Client: The target is an Rrf2 family transcriptional regulator from Bacteroidota: MISKACKYGIRAAVFVASQADKNQKLNVKEIAREVDAPEAFTAKILQVLNKHRIITSLKGPYGGFYIEDFQLEQPVINIVNAIDGMAVFHECGLGLKRCAELHPCPMHDKFKAARETLRQVFQETTIRQLASALQEGTSFINNLS

The starting minibinder is: GGSEEELEEEAEEIAEEIIFMMRIEVRYMKSNPEEGGEVILGDKEARREFLENLYNEYKPVLEELIKNLPPELRELVMKKFEELFKKFKEENQ

Folding the sequences together gives this model.
Amino acid sequence: MISKACKYGIRAAVFVASQADKNQKLNVKEIAREVDAPEAFTAKILQVLNKHRIITSLKGPYGGFYIEDFQLEQPVINIVNAIDGMAVFHECGLGLKRCAELHPCPMHDKFKAARETLRQVFQETTIRQLASALQEGTSFINNLS
Amino acid sequence: GGSEEELEEEAEEIAEEIIFMMRIEVRYMKSNPEEGGEVILGDKEARREFLENLYNEYKPVLEELIKNLPPELRELVMKKFEELFKKFKEENQ
């Protein structure tokens, strides 16, 4: 469905957002440790998120990655678009390259409805909402309890 | 055998993940012509240099990603990466 890179991107952004109340900037090592991913790979994911203005970076001794208030209100779909693009919401469930509205596969209408539901979840969920759920202890984004 | 085929498939999946990251960067450049995309689109030498820079940036990322895998699998991943990158360059020239 969504790529490994996209999953790590969402987890990284939500982790950074969860630290926004502490006015804390995070370095790559801290974020990589939290999302349980190699540091170099995490750095590239963070660069993509920064280029798309999903997170912000600041150089220097007091620098790091952080999320500004306006970025907290972004829907999670922005991360999916930045990393995977939107094709994940339109792909054929059977893998047929020519499956489209004009040439539907046998499962086309069912997959279309499911993908629209999935797209709506990503569109209606903000980074703030996911970060708040983590801070309240009602959800988690890593394998560490 | 089947285990060799499984290793080849696993190696290709891993290498494809890094190539996928490079495709993200190319997509960004094409969508943002004022941030460098005009250079990529309009100049063959600039495209070649951009693609070579992607290789130099992402090869170490791949090496870190696979550093704890068995040596046989690491070698297959690097071989697949070189093959896929050559194809990636051809597709973007």
């Amino acid at each position: 469905m969504i790529s490994k890179a996209c999953k790590y991107g969402i987890r990284a952004a939500v982790f950074v957002a969860s630290q926004a109340d502490k006015n804390q900037k995070l370095n790559v090592k801290e974020i990589a440790r939290e999302v349980d991913a190699p540091e170099a790979f995490t750095a590239k994911i963070l660069q993509v998120l920064n280029k798309h203005r999903i997170i912000t970076s600041l150089k220097g001794p007091y620098g790091g990655f952080y999320i500004e208030d306006f970025q907290l209100e972004q829907p999670v779909i922005n991360i999916v678009n930045a990393i995977d693009g939107m094709a994940v919401f339109h792909e054929c469930g059977l893998g047929l390259k020519r499956c489209a509205e004009l040439h539907p596969c046998p499962m086309h209408d069912k997959f279309k409805a499911a993908r629209e539901t999935l797209r709506q979840v990503f569109q209606e969920t903000t980074i703030r909402q996911l970060a708040s759920a983590l801070q309240e202890g009602t959800s988690f984004i890593n394998n560490l309890s | 055998g089947g285990s060799e085929e499984e290793l080849e498939e696993e190696a290709e999946e891993i290498a494809e993940e890094i190539i996928f990251m490079m495709r993200i960067e190319v997509r960004y450049m094409k969508s943002n012509p004022e941030e460098g995309g005009e250079v990529i689109l309009g100049d063959k030498e600039a495209r070649r240099e951009f693609l070579e820079n992607l290789y130099n940036e992402y090869k170490p990322v791949l090496e870190e990603l696979i550093k704890n895998l068995p040596p046989e699998l690491r070698e297959l991943v690097m071989k697949k990466f070189e093959e896929l990158f050559k194809k990636f360059k051809e597709e973007n020239q």

Consultant: Every structure and outcome here reflects a computed view of the interface, not a laboratory measurement.

Client: I claim that the binder mutation F20→I improves on the starting design. Agree or disagree?

Consultant: Disagree; it is predicted to bind worse. The binder's F20, in helix 1, rests against target S3, I83 and D84, while the isoleucine design has no reliable placement on the target. A flat ring may fit this patch better than a branched side chain. The starting design remains the incumbent.

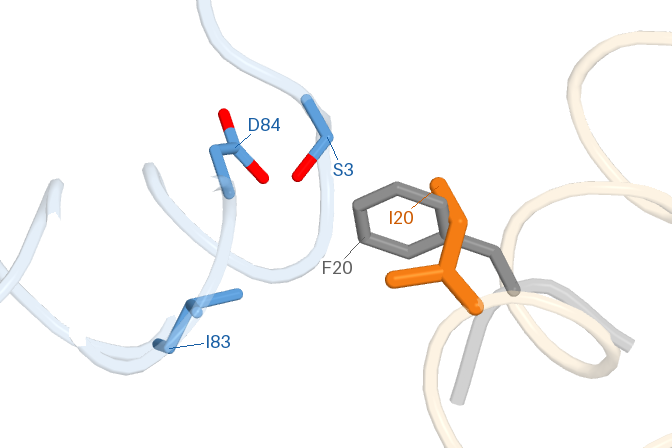
F20→I beside target S3, I83 and D84, with the old side chain gray, the new one orange and target residues blue. Only one of the repeated predictions is pictured each time, with dashes for its possible hydrogen bonds; the description keeps to bonds found in a majority of the models.

Client: What does E25→Y do to binding?

Consultant: It greatly weakens predicted binding. The binder's E25, also in helix 1, forms a salt bridge with target K51. Tyrosine replaces that negative charge with a bulky neutral ring, and no dependable complex emerges. Either charge or size could be responsible, and E25 stays.

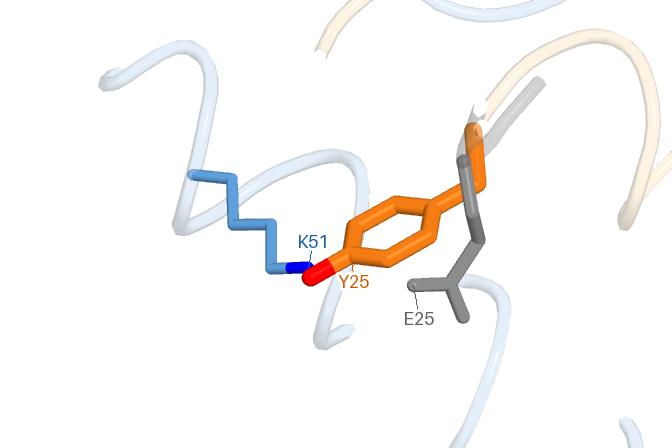
E25→Y near target K51, with the variant laid onto the earlier design's pose.

Client: For I24→A, which way does binding move, if at all?

Consultant: Upward: modelled binding improves. The binder's I24 touches target V48 and I83, whereas alanine reaches only I83. Along helix 1, however, binder E17 gains a hydrogen bond to the backbone of target K4, binder I18 meets target F41, and binder M21 trades target F41 for V48. The smaller side chain probably lets the helix settle more comfortably. This design becomes the incumbent.

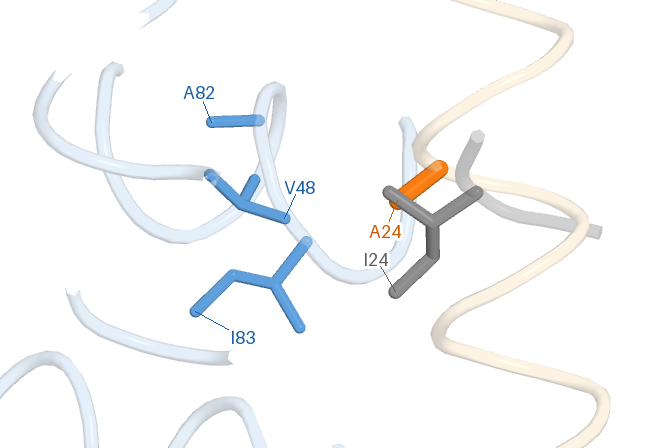
I24→A with target V48, A82 and I83.

Client: Suppose I add Y28→H. What happens to binding?

Consultant: Predicted binding decreases. The binder's Y28 lies against target K51 and H52, and histidine keeps only the K51 contact. Its smaller ring seems unable to span both, so tyrosine is retained.

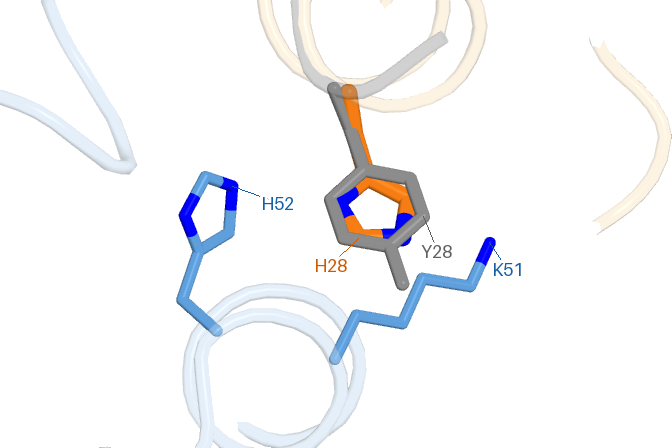
Y28→H beside target K51 and H52.

Client: Frankly, is E17→Y bad news for binding?

Consultant: Yes, computed binding suffers badly. The binder's E17 touches target K4 and hydrogen bonds to the backbone of K4 and A5, at the start of a target helix. Exposed amide groups at such helix ends generally welcome a carboxylate. Tyrosine is probably a poor substitute, and the design's position on the target becomes uncertain. The incumbent stands.

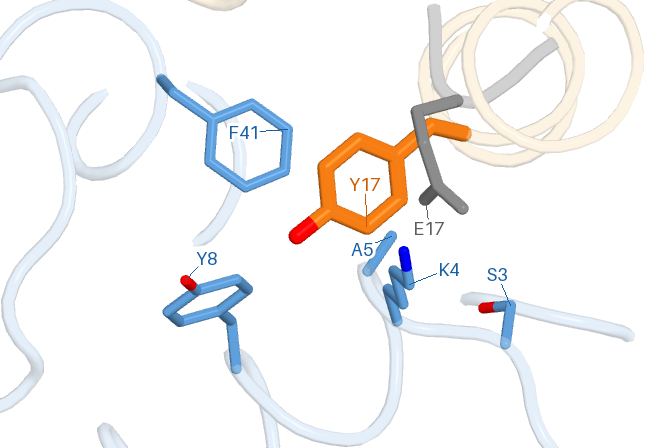
E17→Y among target S3, K4, A5, Y8 and F41.

Client: So if I introduce L65→M, does binding go down?

Consultant: No, it is predicted to go up. The binder's L65, in helix 3, contacts target P38. Methionine keeps that contact and extends to target F41, which binder M21 also touches again. A longer, flexible nonpolar chain appears to cover this hydrophobic patch more fully. The incumbent is now I24→A/L65→M.

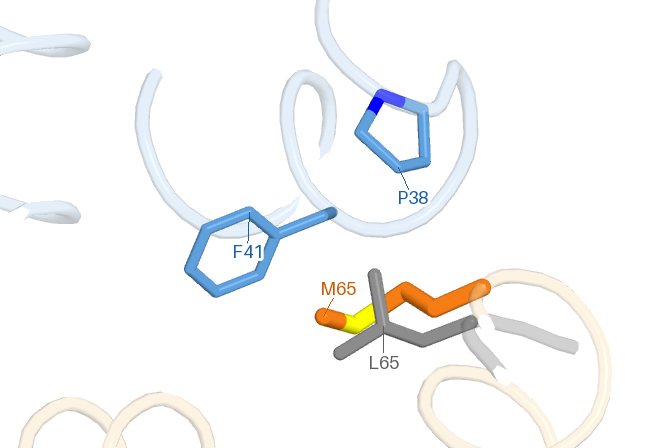
L65→M with target P38 and F41.

Client: My claim is that Y58→W binds better than the incumbent. Do you agree?

Consultant: I disagree; it is predicted to bind far worse. The binder's Y58, in helix 3, sits against target K44. Tryptophan touches both K44 and target F41, but binder M21 loses its own contact with K44. The larger ring may disturb its neighbor's packing, so an added contact need not be a gain. Y58 stays.

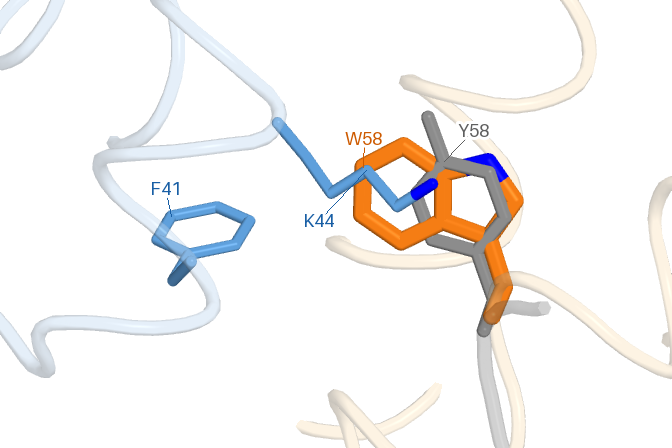
Y58→W next to target F41 and K44.

Client: What does A24→L do to binding?

Consultant: It sharply weakens modelled binding. Leucine adds target V48 to alanine's contact with I83. Binder F20 also gains target A5 and I83, and binder R27 bonds to the backbone of target A82. Yet binder E17 loses its hydrogen bonds to the backbone of target K4 and A5, and binder I18 leaves target F41. As with the original isoleucine, bulk here seems to hold the earlier part of helix 1 away from its best position. Alanine is kept.

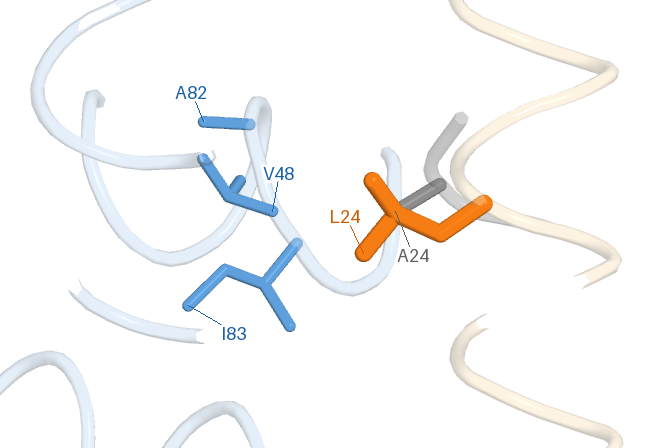
A24→L with target V48, A82 and I83.

Client: For M21→W, what is the direction of any change?

Consultant: Steeply downward in the prediction. The binder's M21 nestles among target A5, F41, K44, I45 and V48, at the center of the interface. With tryptophan, no convincing bound arrangement appears. This largely nonpolar pocket probably accommodates a pliable chain but not a rigid double ring, so methionine remains.

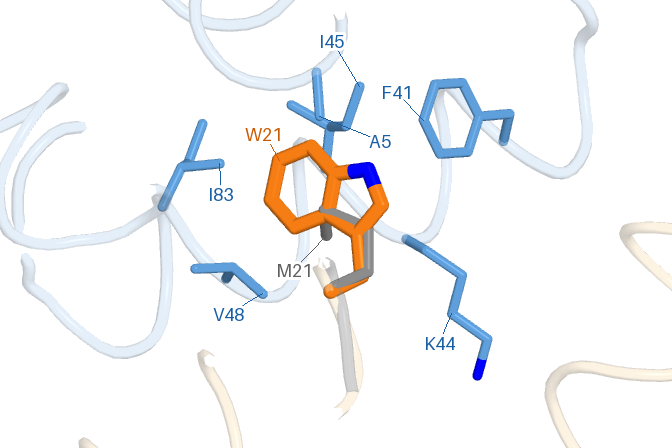
M21→W laid onto the earlier design's pose, among target A5, F41, K44, I45, V48 and I83.

Client: Say I introduce E57→S. What happens to binding?

Consultant: Predicted binding stays about where it is. The binder's E57, in helix 3, makes a salt bridge with target K44, and serine offers a hydrogen bond to the same lysine. A neutral polar partner seems sufficient here. With no clear gain, the incumbent keeps E57.

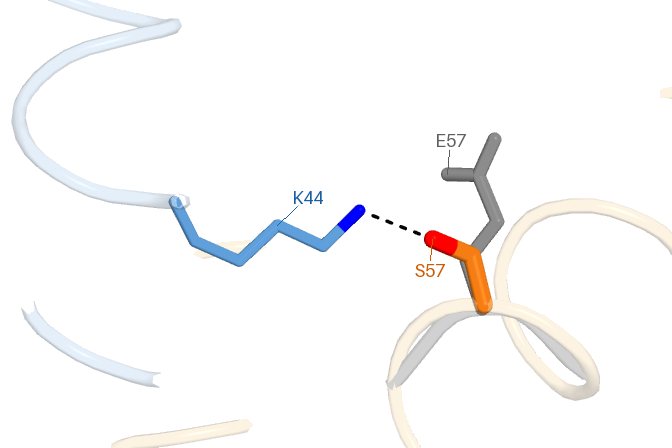
E57→S beside target K44.

Client: Plainly, is Y58→G bad news?

Consultant: Yes, expected binding suffers heavily. Glycine gives up tyrosine's packing against target K44 and makes no lasting contact of its own. Binder V61 also loses K44, and binder M21 loses target F41, although binder E25 gains a salt bridge to K44. Taken with tryptophan, this suggests that tyrosine is the size that supports the surrounding packing. Glycine may also loosen the helix. The mutation is dropped.

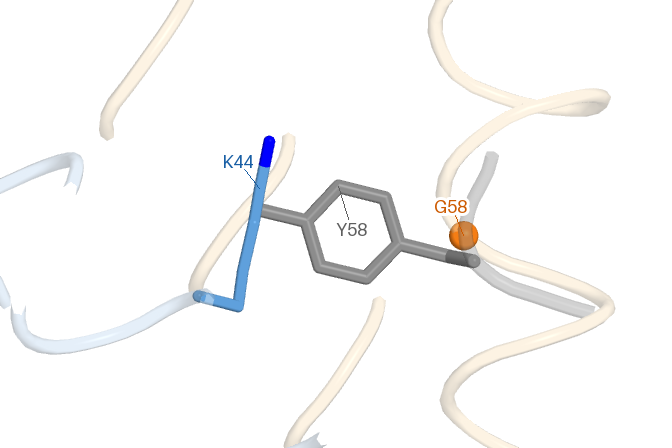
Y58→G beside target K44.

Client: If I introduce V61→F, does binding go down?

Consultant: Yes, it drops a long way in the prediction. The binder's V61, in helix 3, fits against target A40, F41 and K44, while the phenylalanine design cannot be placed with any certainty. The space is probably too tight for a ring, and valine stays.

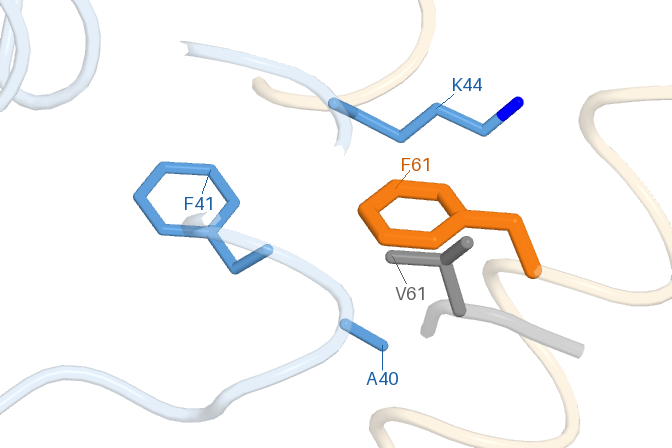
V61→F with target A40, F41 and K44.

Client: I claim E25→D beats the incumbent. Agree or disagree?

Consultant: Disagree; its computed binding is worse. Aspartate preserves the salt bridge with target K51, but binder M21 loses target F41. Reaching the lysine with a shorter side chain may shift the helix. Glutamate is retained.

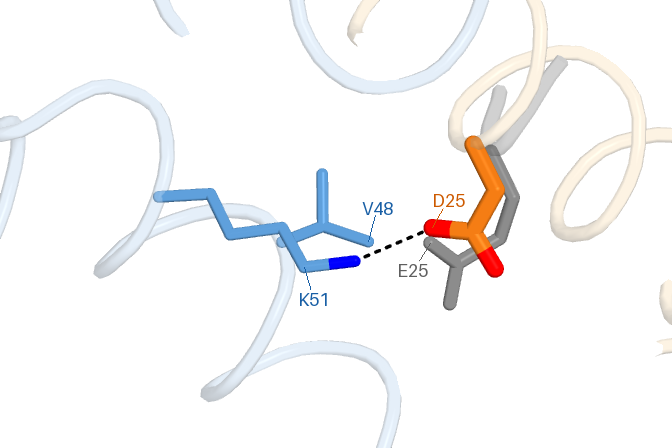
E25→D near target V48 and K51.

Client: And what does E25→Q do?

Consultant: It greatly weakens predicted binding. Glutamine has glutamate's length, but the salt bridge to target K51 becomes a hydrogen bond, and binder M21 again loses target F41. Since neutral glutamine and tyrosine both cost more than aspartate, charge appears to matter most here, followed by reach. The incumbent is unchanged.

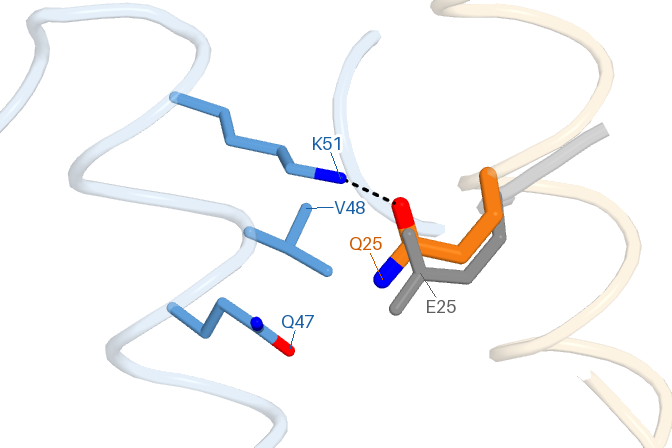
E25→Q near target Q47, V48 and K51.

Client: For E17→Y on the present incumbent, which carries M65, which way does binding move, if at all?

Consultant: Downward: modelled binding deteriorates severely. This time tyrosine has a defined position, touching target K4 and F41 as glutamate does, and binder E13 picks up K4. But the hydrogen bonds to the backbone of target K4 and A5 disappear, and binder I18 loses F41. Packing apparently cannot replace what the carboxylate offers, so E17 stays.

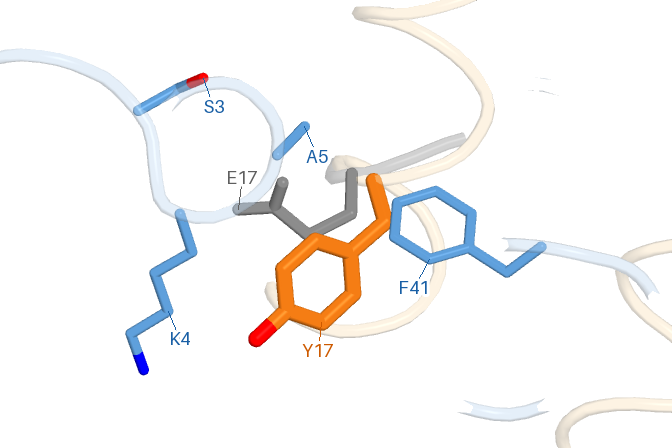
E17→Y with target S3, K4, A5 and F41.

Client: Suppose I introduce F20→H. What happens to binding?

Consultant: Predicted binding increases. In the incumbent, binder F20 touches only target S3. Histidine lies against target S3, I83 and D84, and hydrogen bonds to S3, D84 and the backbone of I83. It keeps the flat ring that isoleucine lacks while adding nitrogens that likely suit this partly polar patch. The mutation joins the incumbent.

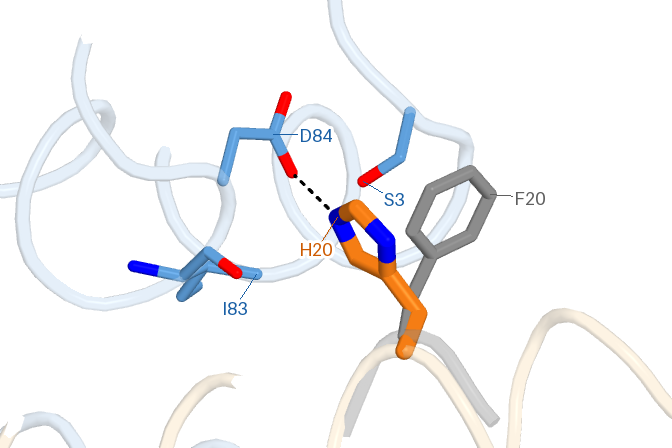
F20→H beside target S3, I83 and D84.

Client: Honestly, is R27→T bad news for binding?

Consultant: Yes, computed binding suffers. The binder's R27, in helix 1, hydrogen bonds to the backbone of target I83 and lies along target D84 and G85. Threonine, probably too short, makes no persistent contact with the target. Binder M21 gains target A5 and binder E64 bonds to the backbone of target A40, but these evidently do not compensate. Arginine stays.

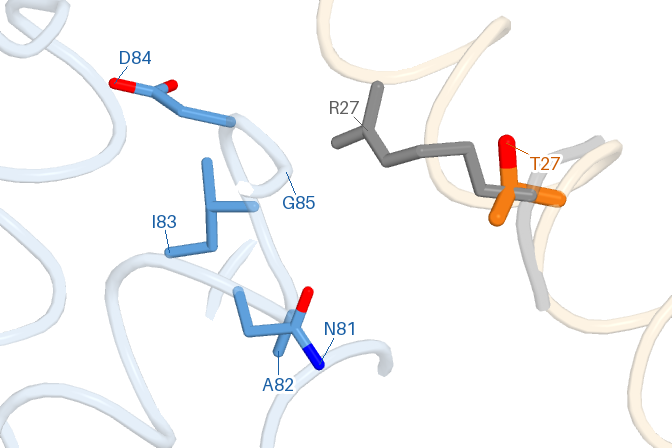
R27→T near target N81, A82, I83, D84 and G85.

Client: Which design is best overall?

Consultant: F20→H/I24→A/L65→M, which has a confidently modelled interface and is predicted to bind far better than the start. Its sequence is: GGSEEELEEEAEEIAEEIIHMMRAEVRYMKSNPEEGGEVILGDKEARREFLENLYNEYKPVLEEMIKNLPPELRELVMKKFEELFKKFKEENQ

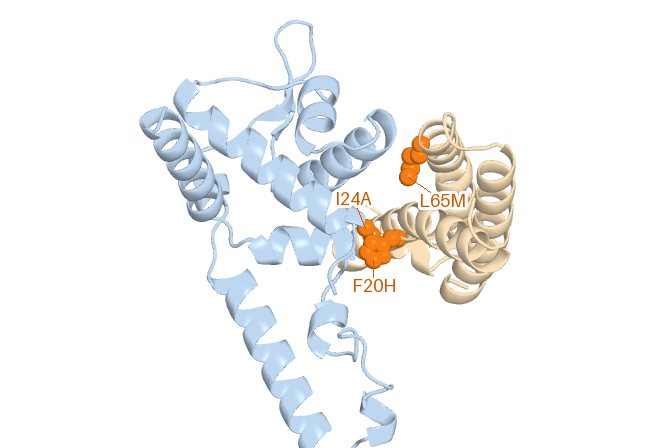
The whole final complex, with the target pale blue, the binder pale orange and the side chains of F20→H/I24→A/L65→M as orange spheres.

Client: What does this target want from a binder?

Consultant: The predictions favor a closely fitted nonpolar center with polar partners around it. On binder helix 1, flexible M21 fills the pocket of target F41, K44, I45 and V48, with a small alanine at binder position 24 facing target I83. Around them, binder H20 offers a hydrogen-bonding ring to target S3 and D84, binder E25 a long acidic chain to target K51, binder R27 a long donor to the backbone of target I83, and binder Y28 a broad ring to target K51 and H52. Glutamate is favored over tyrosine at binder position 17, although in the final model it only rests against target K4, without the earlier backbone bonds.

On binder helix 3, the predictions favor Y58 against target K44, compact V61 against target A40, F41 and K44, and M65 reaching target P38 and F41. Binder position 57 accepts either glutamate or serine. They argue against extra bulk at binder positions 21, 24, 58 and 61, against losing the acids at 17 and 25, against isoleucine at 20, and against shortening 25, 27, 28 or 58.